# Shaping a nanobody against Cas2

The surface we are covering is a largely hydrophobic stretch of beta sheet, with an exposed strand edge bordered by a helix and an acidic loop. It belongs to the CRISPR-associated endoribonuclease Cas2 from Erysipelotrichales, and our binder is a 126-residue nanobody. All the structures here are modeled, and the effects on binding are estimates that no experiment has checked.

The target: MKKYTKGLKYGGNMYLIVIYDIKQEENYTKRQRYVFKTCKKYLTHIQNSVFEGELDRAQYLSLSSELKKYLIEDIDSCIIFSARNNVWMKKDFITRKLEGNDQFI

The starting nanobody: EVQLVESGGGLVQAGDSLRLSCTASGRISRNALMAWFRQAPGKEREFVSVILRRLGLTDYADSVRGRFSISADSAKNTVYLQMNSLKPEDTAVYYCAVAQRMSLGPPDDEDEYDHWGQGTQVTVSS

Numbering runs sequentially along each chain, without an antibody scheme. At the outset, CDR1 and CDR2 lie over target Ile19, Ile79 and Phe81, while CDR3 hydrogen-bonds to the backbone of target Cys78 and Ile80. Each round makes several changes to the best nanobody so far, which we call the template.

## Round 1

Relative to the template, Leu33Phe + Leu55Val makes the predicted interaction far weaker. Leu33 in CDR1 rests on target Ile79 and Phe81, and Leu55 in CDR2 on target Ile19 and Leu98. The variant has no reliable placement, so we can only suspect crowding by the ring or lost reach with valine. We keep the template.

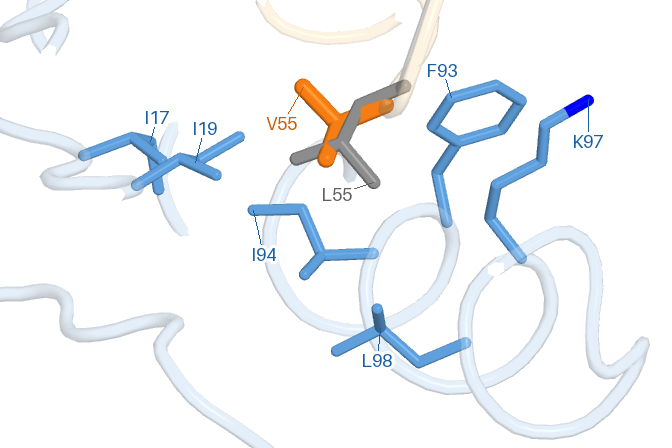
Leu55Val, overlaid on the template's pose near target Ile19 and Leu98, with the old side chain gray, the new one orange and target residues blue. Throughout, dashed lines are the polar contacts of just the one model drawn; some don't hold up in repeat predictions, and the text doesn't count them.

## Round 2

Given Leu55Val + Leu104Val, we would expect greatly diminished binding. Leu104 in CDR3 nestles against target Lys68, Cys78 and Ile80, its backbone hydrogen-bonded to target Tyr60. The variant's position is uncertain. Valine may be too short here, but Leu55Val appears in both setbacks and could account for them.

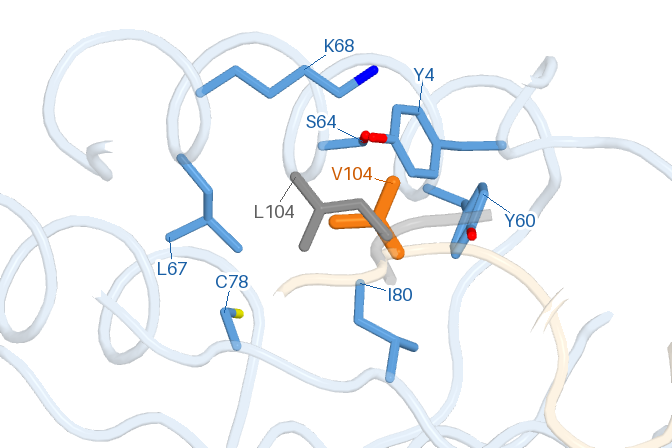
Leu104Val amid target Tyr60, Lys68, Cys78 and Ile80.

## Round 3

Arg30Lys + Thr58Leu + Asp59Ala + Met102Ile is predicted to stabilize the complex. In CDR2, Ala59 settles onto target Phe81, which aspartate only grazed, and Leu58 adds light contact with target Trp88 and Met89. Ile102 keeps methionine's partners, target Leu71 and Glu73, while Lys30 gives up arginine's contact with target Phe104. Removing a charge beside an aromatic ring plausibly helps, though we cannot divide the credit. All four changes enter the template.

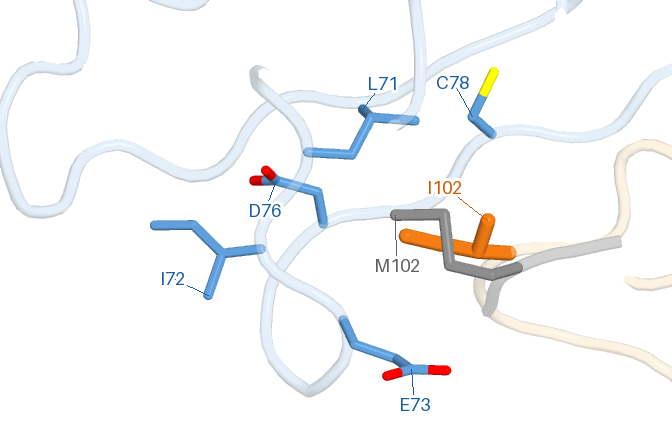
Met102Ile beside target Leu71 and Glu73.

## Round 4

Ser29Thr + Gly56Ser + Leu57Arg + Asp108Tyr is a probable impairment, and a large one. Binder positions 29, 56 and 108 have little or no contact, but Leu57 lies against target Ile17, Phe81 and Ile94. With no dependable model of the complex, our suspect is arginine's charge in that oily patch. The template stays.

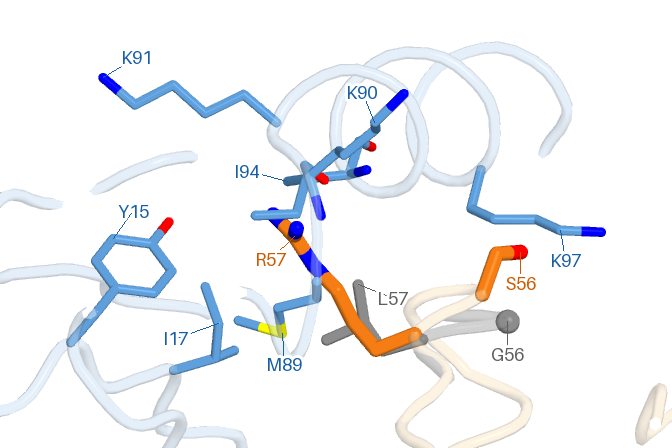
Leu57Arg and Gly56Ser, overlaid on the template's pose near target Ile17 and Ile94.

## Round 5

Against the template, Leu52Gly + Ile102Phe gives a much weaker predicted interaction. Leu52 in CDR2 bridges target Ile19 and Phe81, and Ile102 meets target Leu71 and Glu73. Glycine could leave a cavity and phenylalanine could crowd its neighbors, but the variant docks too uncertainly to tell.

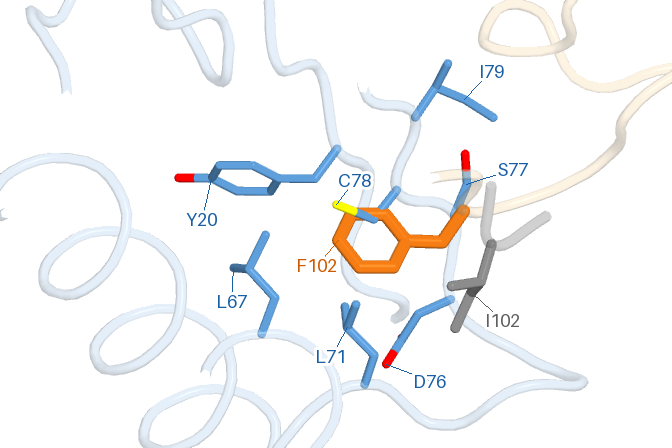
Ile102Phe, overlaid on the template's pose near target Leu71 and Cys78.

## Round 6

With Leu52Tyr + Arg54Asn + Ala99Glu + Gln100Lys, expected binding falls sharply, and no convincing arrangement emerges. Tyrosine brings bulk and a hydroxyl to Leu52's hydrophobic site, and asparagine shortens a side chain that reaches target Ile19 and Phe104. The other two changes put charges near target Ile79. Any of these might be costly.

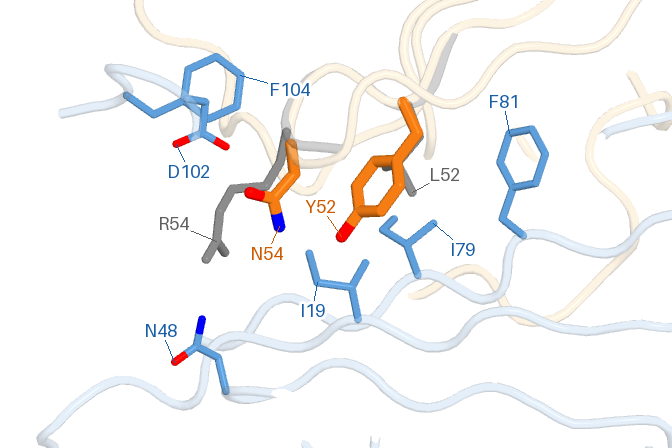
Leu52Tyr and Arg54Asn, overlaid on the template's pose near target Ile19, Phe81 and Phe104.

## Round 7

Asn31Thr + Ile102Leu strongly destabilizes the modeled complex, leaving its geometry unresolved. In the template, Asn31 touches target Ile19, and Ile102 touches target Leu71 and Glu73. Both changes are mild, and these contacts don't explain so large a loss.

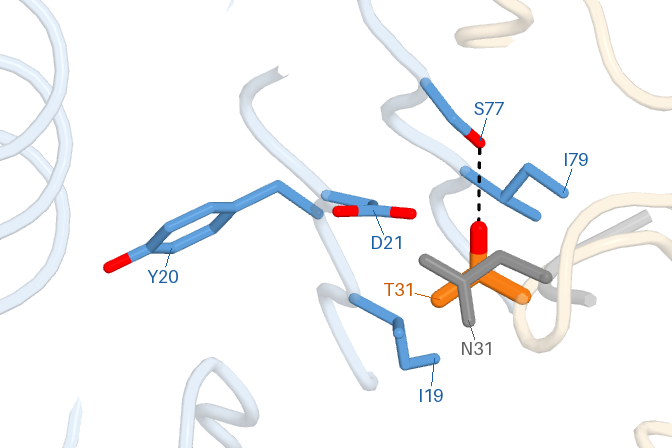
Asn31Thr near target Ile19, Asp21 and Ile79.

## Round 8

Asp108Val + Asp111Tyr probably impairs binding severely. In CDR3, Asp108 only brushes target Arg84 and Asp111 has no lasting partner, yet the variant cannot be placed reliably. Perhaps the acids complement nearby positive charge or help shape the loop.

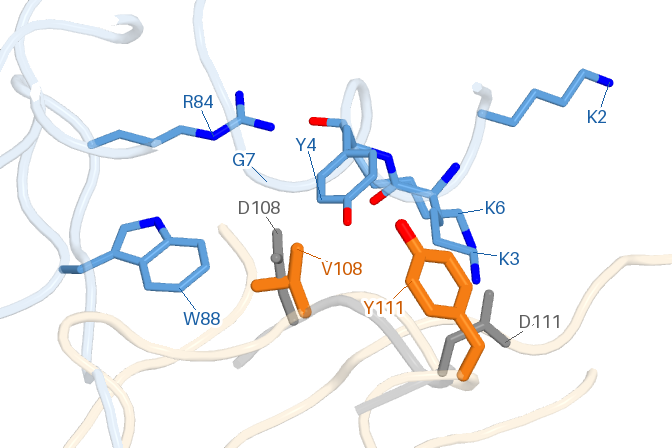
Asp108Val and Asp111Tyr, overlaid on the template's pose near target Lys6 and Arg84.

## Round 9

Compared with the template, Arg27Tyr + Gly105Trp + Asp108Ile + Asp111Glu makes the computed interaction far weaker. Arg27 and Asp111 make no regular contact, Gly105 skims target Tyr60 and Ile80, and Asp108 skims target Arg84. The variant finds no settled position. Tryptophan may overfill glycine's space, and we again lose the acid at 108.

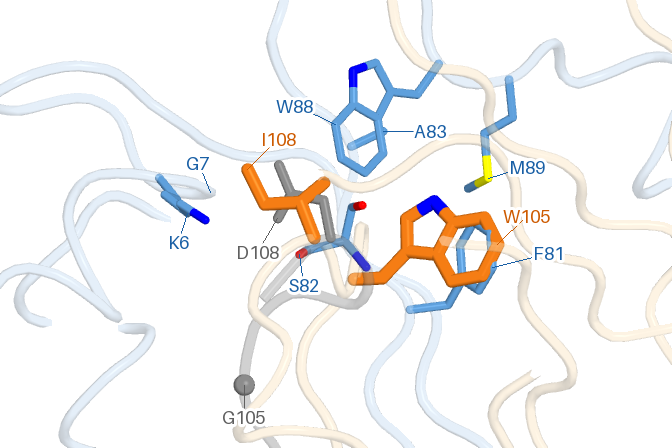
Gly105Trp and Asp108Ile, overlaid on the template's pose near target Phe81, Ser82 and Trp88.

## Round 10

Given Leu52Phe + Asp109Tyr, we expect diminished binding. Phe52 keeps leucine's partners, target Ile19 and Phe81, but the nanobody shifts and its Leu55 loses target Ile19. Neither residue at 109 engages the target. The larger ring may be nudging CDR2 aside, and we keep the template.

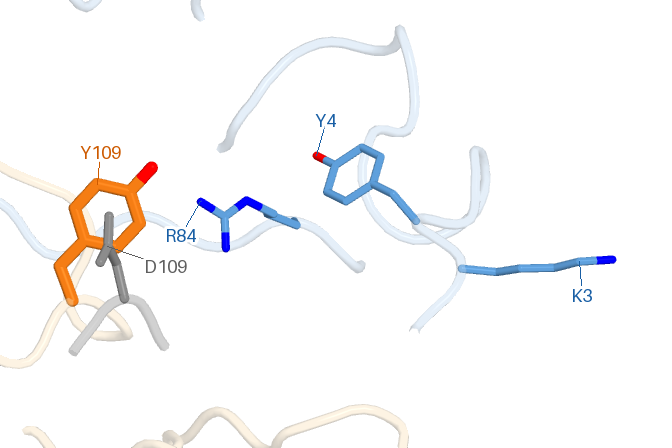
Asp109Tyr near target Lys3, Tyr4 and Arg84.

## Round 11

Pro107Leu + Asp108Tyr is predicted to destabilize the complex. Leu107 adds target Phe81 to proline's contact with target Ser82. Tyr108 leaves target Arg84 to lie along target Tyr4 through Gly7, hydrogen-bonding to the Thr5 backbone. These added contacts don't explain the loss, though removing the acid might.

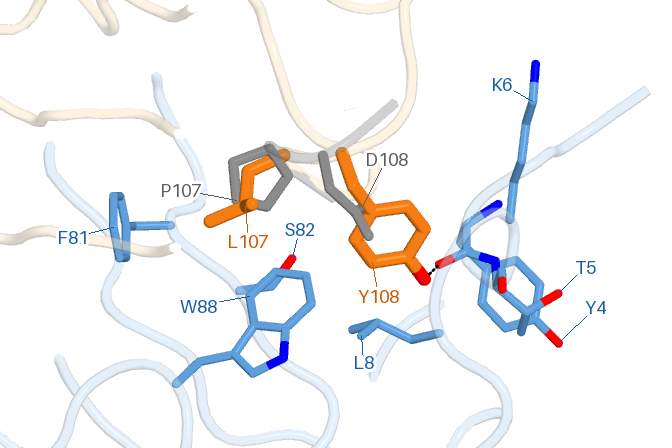
Asp108Tyr and Pro107Leu with target Tyr4, Thr5, Phe81 and Ser82.

## Round 12

Ser103Met + Asp111Gly is a probable impairment. Met103 preserves serine's backbone hydrogen bonds to target Cys78 and Ile80, binder Ile102 gains target Ser77 and Cys78, and position 111 remains unengaged. The cause isn't evident from the contacts, and the template stands.

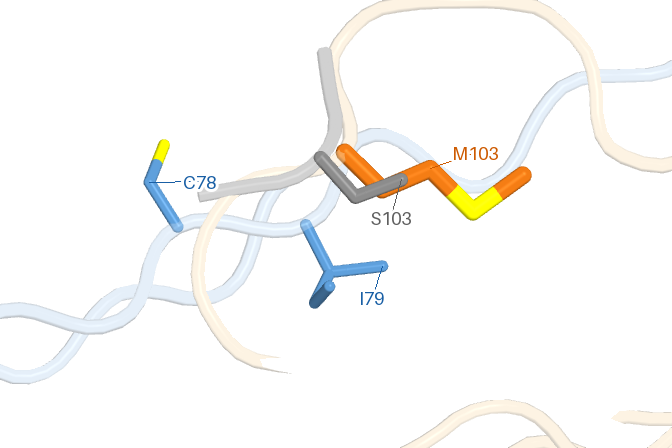
Ser103Met beside target Cys78 and Ile79.

## Round 13

Relative to the template, Leu52Ile + Pro107Val makes the predicted interaction stronger. Ile52 keeps target Phe81 but releases Ile19. Where proline leaned on target Ser82, Val107 forms a backbone hydrogen bond with it and touches target Phe81. Valine has the backbone NH that proline lacks and favors extended strands, so it may lengthen the pairing.

Binder Pro106 and Asp108 also gain target Ala83, and Asp108 bonds to the target's Arg84 backbone, although binder Leu104 loses target Leu67. Neither change is tested alone, and both join the template.

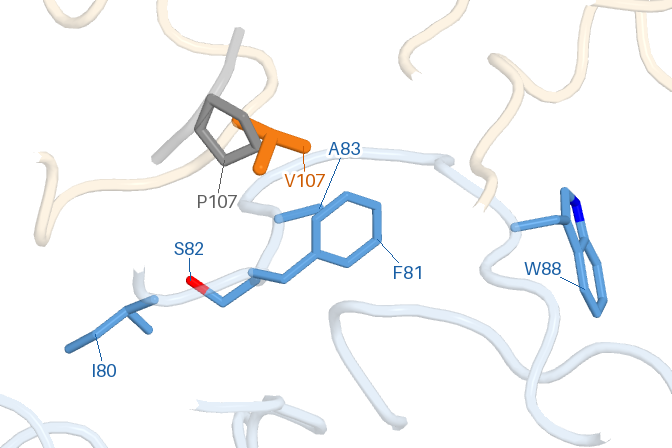
Pro107Val alongside target Phe81, Ser82 and Ala83.

## Round 14

With Arg54Leu + Gly56Lys + Pro106Leu + Asp108Thr, expected binding is diminished. In this template, Asp108 has a salt bridge to target Arg84 and hydrogen bonds to that residue's backbone and target Asn85. Threonine stays close but loses all of these. Leu106 trades target Arg84 for Ser82, Leu54 loses faint contacts, and Lys56 gains a backbone bond to target Asp92. The lost polar network is the likeliest cost.

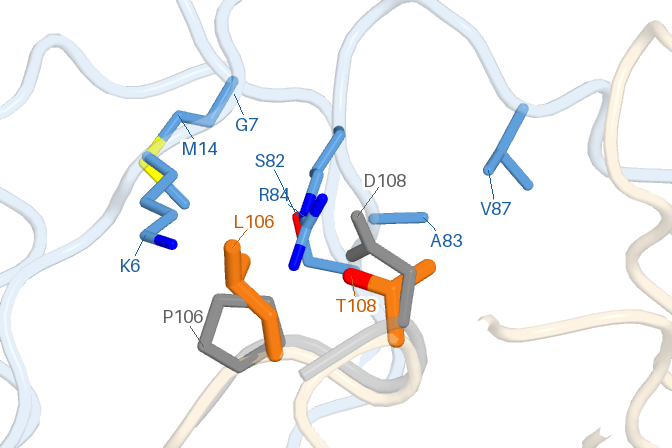
Asp108Thr and Pro106Leu near target Ser82, Ala83, Arg84 and Val87.

## Round 15

Val107Asn + Asp108Tyr greatly destabilizes the modeled complex. Asn107 still touches target Phe81 and bonds to the backbone of target Ile80 and Ser82, but valine's backbone pairing is gone. Tyr108 abandons the network around target Arg84. The nanobody shifts, and its framework loses target Val87 and Tyr4, suggesting that this CDR3 segment helps seat the whole binder.

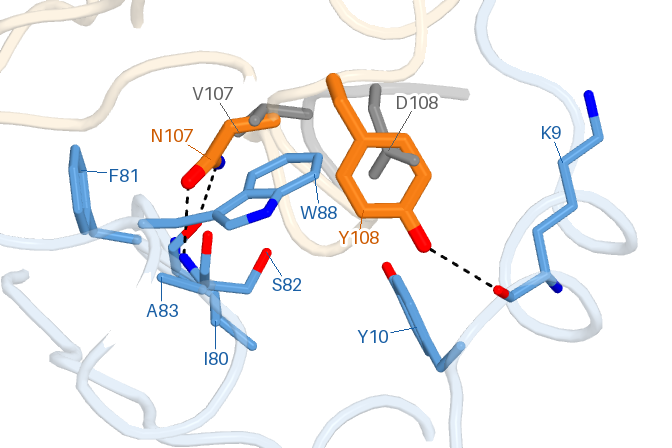
Asp108Tyr and Val107Asn near target Ile80, Phe81 and Ser82.

## Round 16

Leu33Glu + Asp109Ile is a probable major impairment, with no trustworthy bound structure. Glutamate puts a charge where Leu33 covers target Ile79 and Phe81, and isoleucine removes the salt bridge Asp109 now makes with target Arg84. Either could be enough.

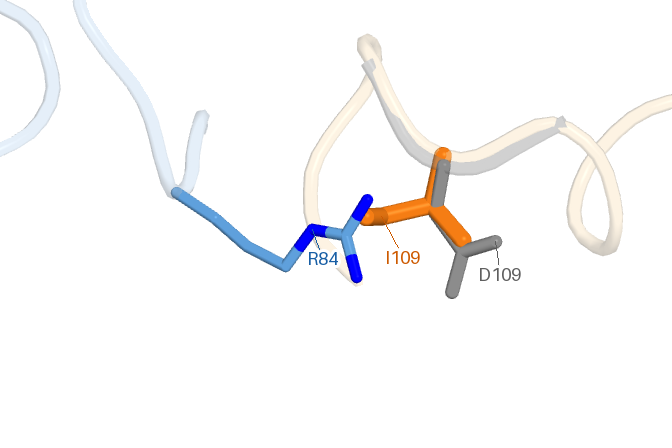
Asp109Ile, overlaid on the template's pose beside target Arg84.

## Round 17

Against the template, Ala99Glu + Ser103Ala + Gly105Pro + Pro106Ile makes the predicted interaction much weaker. Ala103 loses serine's backbone bonds to target Cys78 and Ile80. Pro105 now pairs with target Ile80, and Ile106 moves from target Ala83 and Arg84 to Tyr60, Ile80 and Ser82, so CDR3 seems to slip out of register. Glu99 has no partner, and as the nanobody shifts, its Leu33 leaves target Ile79 and Phe81.

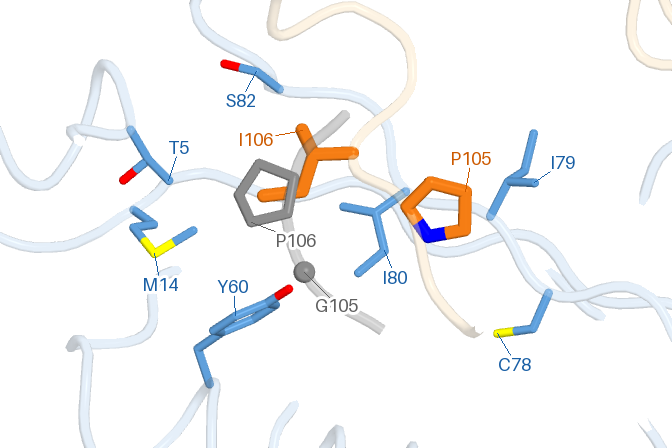
Pro106Ile and Gly105Pro near target Tyr60, Ile80 and Ser82.

## Round 18

Given Arg54Ile + Gly56Lys + Arg101Thr + Ile102Tyr, we expect binding to drop steeply. Arg101 makes a salt bridge with target Asp74 and a backbone bond with target Cys78. Threonine loses both, which may loosen this end of CDR3. Tyr102 retains target Leu71 and Glu73, while Ile54 and Lys56 hold nothing. Framework Asp62 also loses target Trp88.

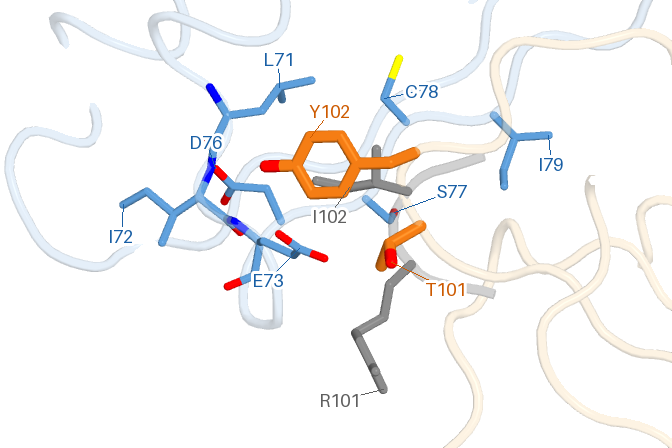
Ile102Tyr and Arg101Thr near target Leu71, Glu73 and Cys78.

## Round 19

Pro106Leu + Val107Asp is predicted to destabilize the complex severely. Leu106 leaves target Ala83 and Arg84 for glancing contacts elsewhere. Asp107 still bonds to target Ser82, but no longer backbone to backbone, and places a charge against target Phe81. The nanobody shifts, and its Ala59 loses that ring. Disrupted strand pairing is a plausible cause, and the template stays.

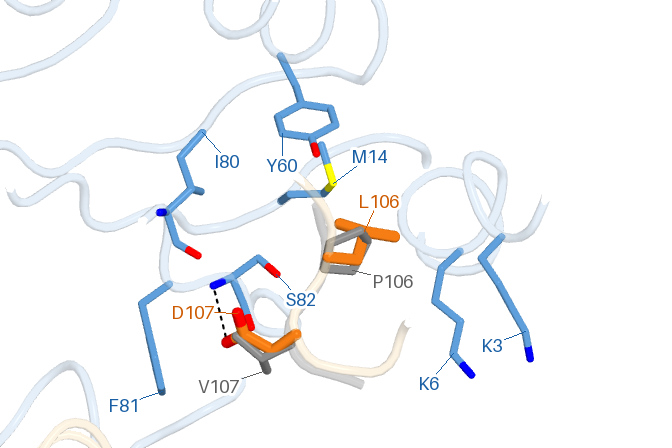
Pro106Leu and Val107Asp near target Tyr60, Phe81 and Ser82.

## What this target wants

The best design comes from round 13 and carries Arg30Lys + Leu52Ile + Thr58Leu + Asp59Ala + Met102Ile + Pro107Val. It has a confidently modeled interface and is predicted to bind better than the start.

Its sequence: EVQLVESGGGLVQAGDSLRLSCTASGRISKNALMAWFRQAPGKEREFVSVIIRRLGLLAYADSVRGRFSISADSAKNTVYLQMNSLKPEDTAVYYCAVAQRISLGPVDDEDEYDHWGQGTQVTVSS

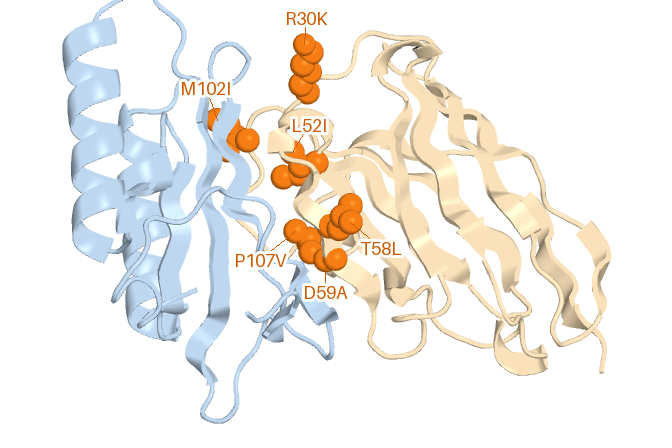
The final complex, with the target pale blue, the binder pale orange and side chains that differ from the start as orange spheres.

Because changes always come in groups, these preferences are inferences. The predictions favor aliphatic side chains around target Phe81, supplied by binder Leu33, Val50, Ile52, Leu57, Ala59 and Val107, with Leu55 covering target Ile19. They also favor backbone pairing. Binder Arg101, Ser103 and Val107 follow the target strand from Cys78 to Ser82, while binder Leu58, Tyr60 and Asp62 pair with target Lys90, Trp88 and Asn86.

Within CDR3, they favor isoleucine at 102 against target Leu71, leucine at 104 between helix and strand, and Gly105 and Pro106 left intact. Complementary charges flank this run, with binder Arg101 facing target Asp74, and binder Asp108 and Asp109 facing target Arg84.

The predictions argue against charges on the hydrophobic sheet, aromatic rings at binder positions 33, 52 and 102, and shortening Leu55 or Leu104. They also argue against replacing Asp108, since every variant without it fares worse in the models, even when the replacement touches more of the target.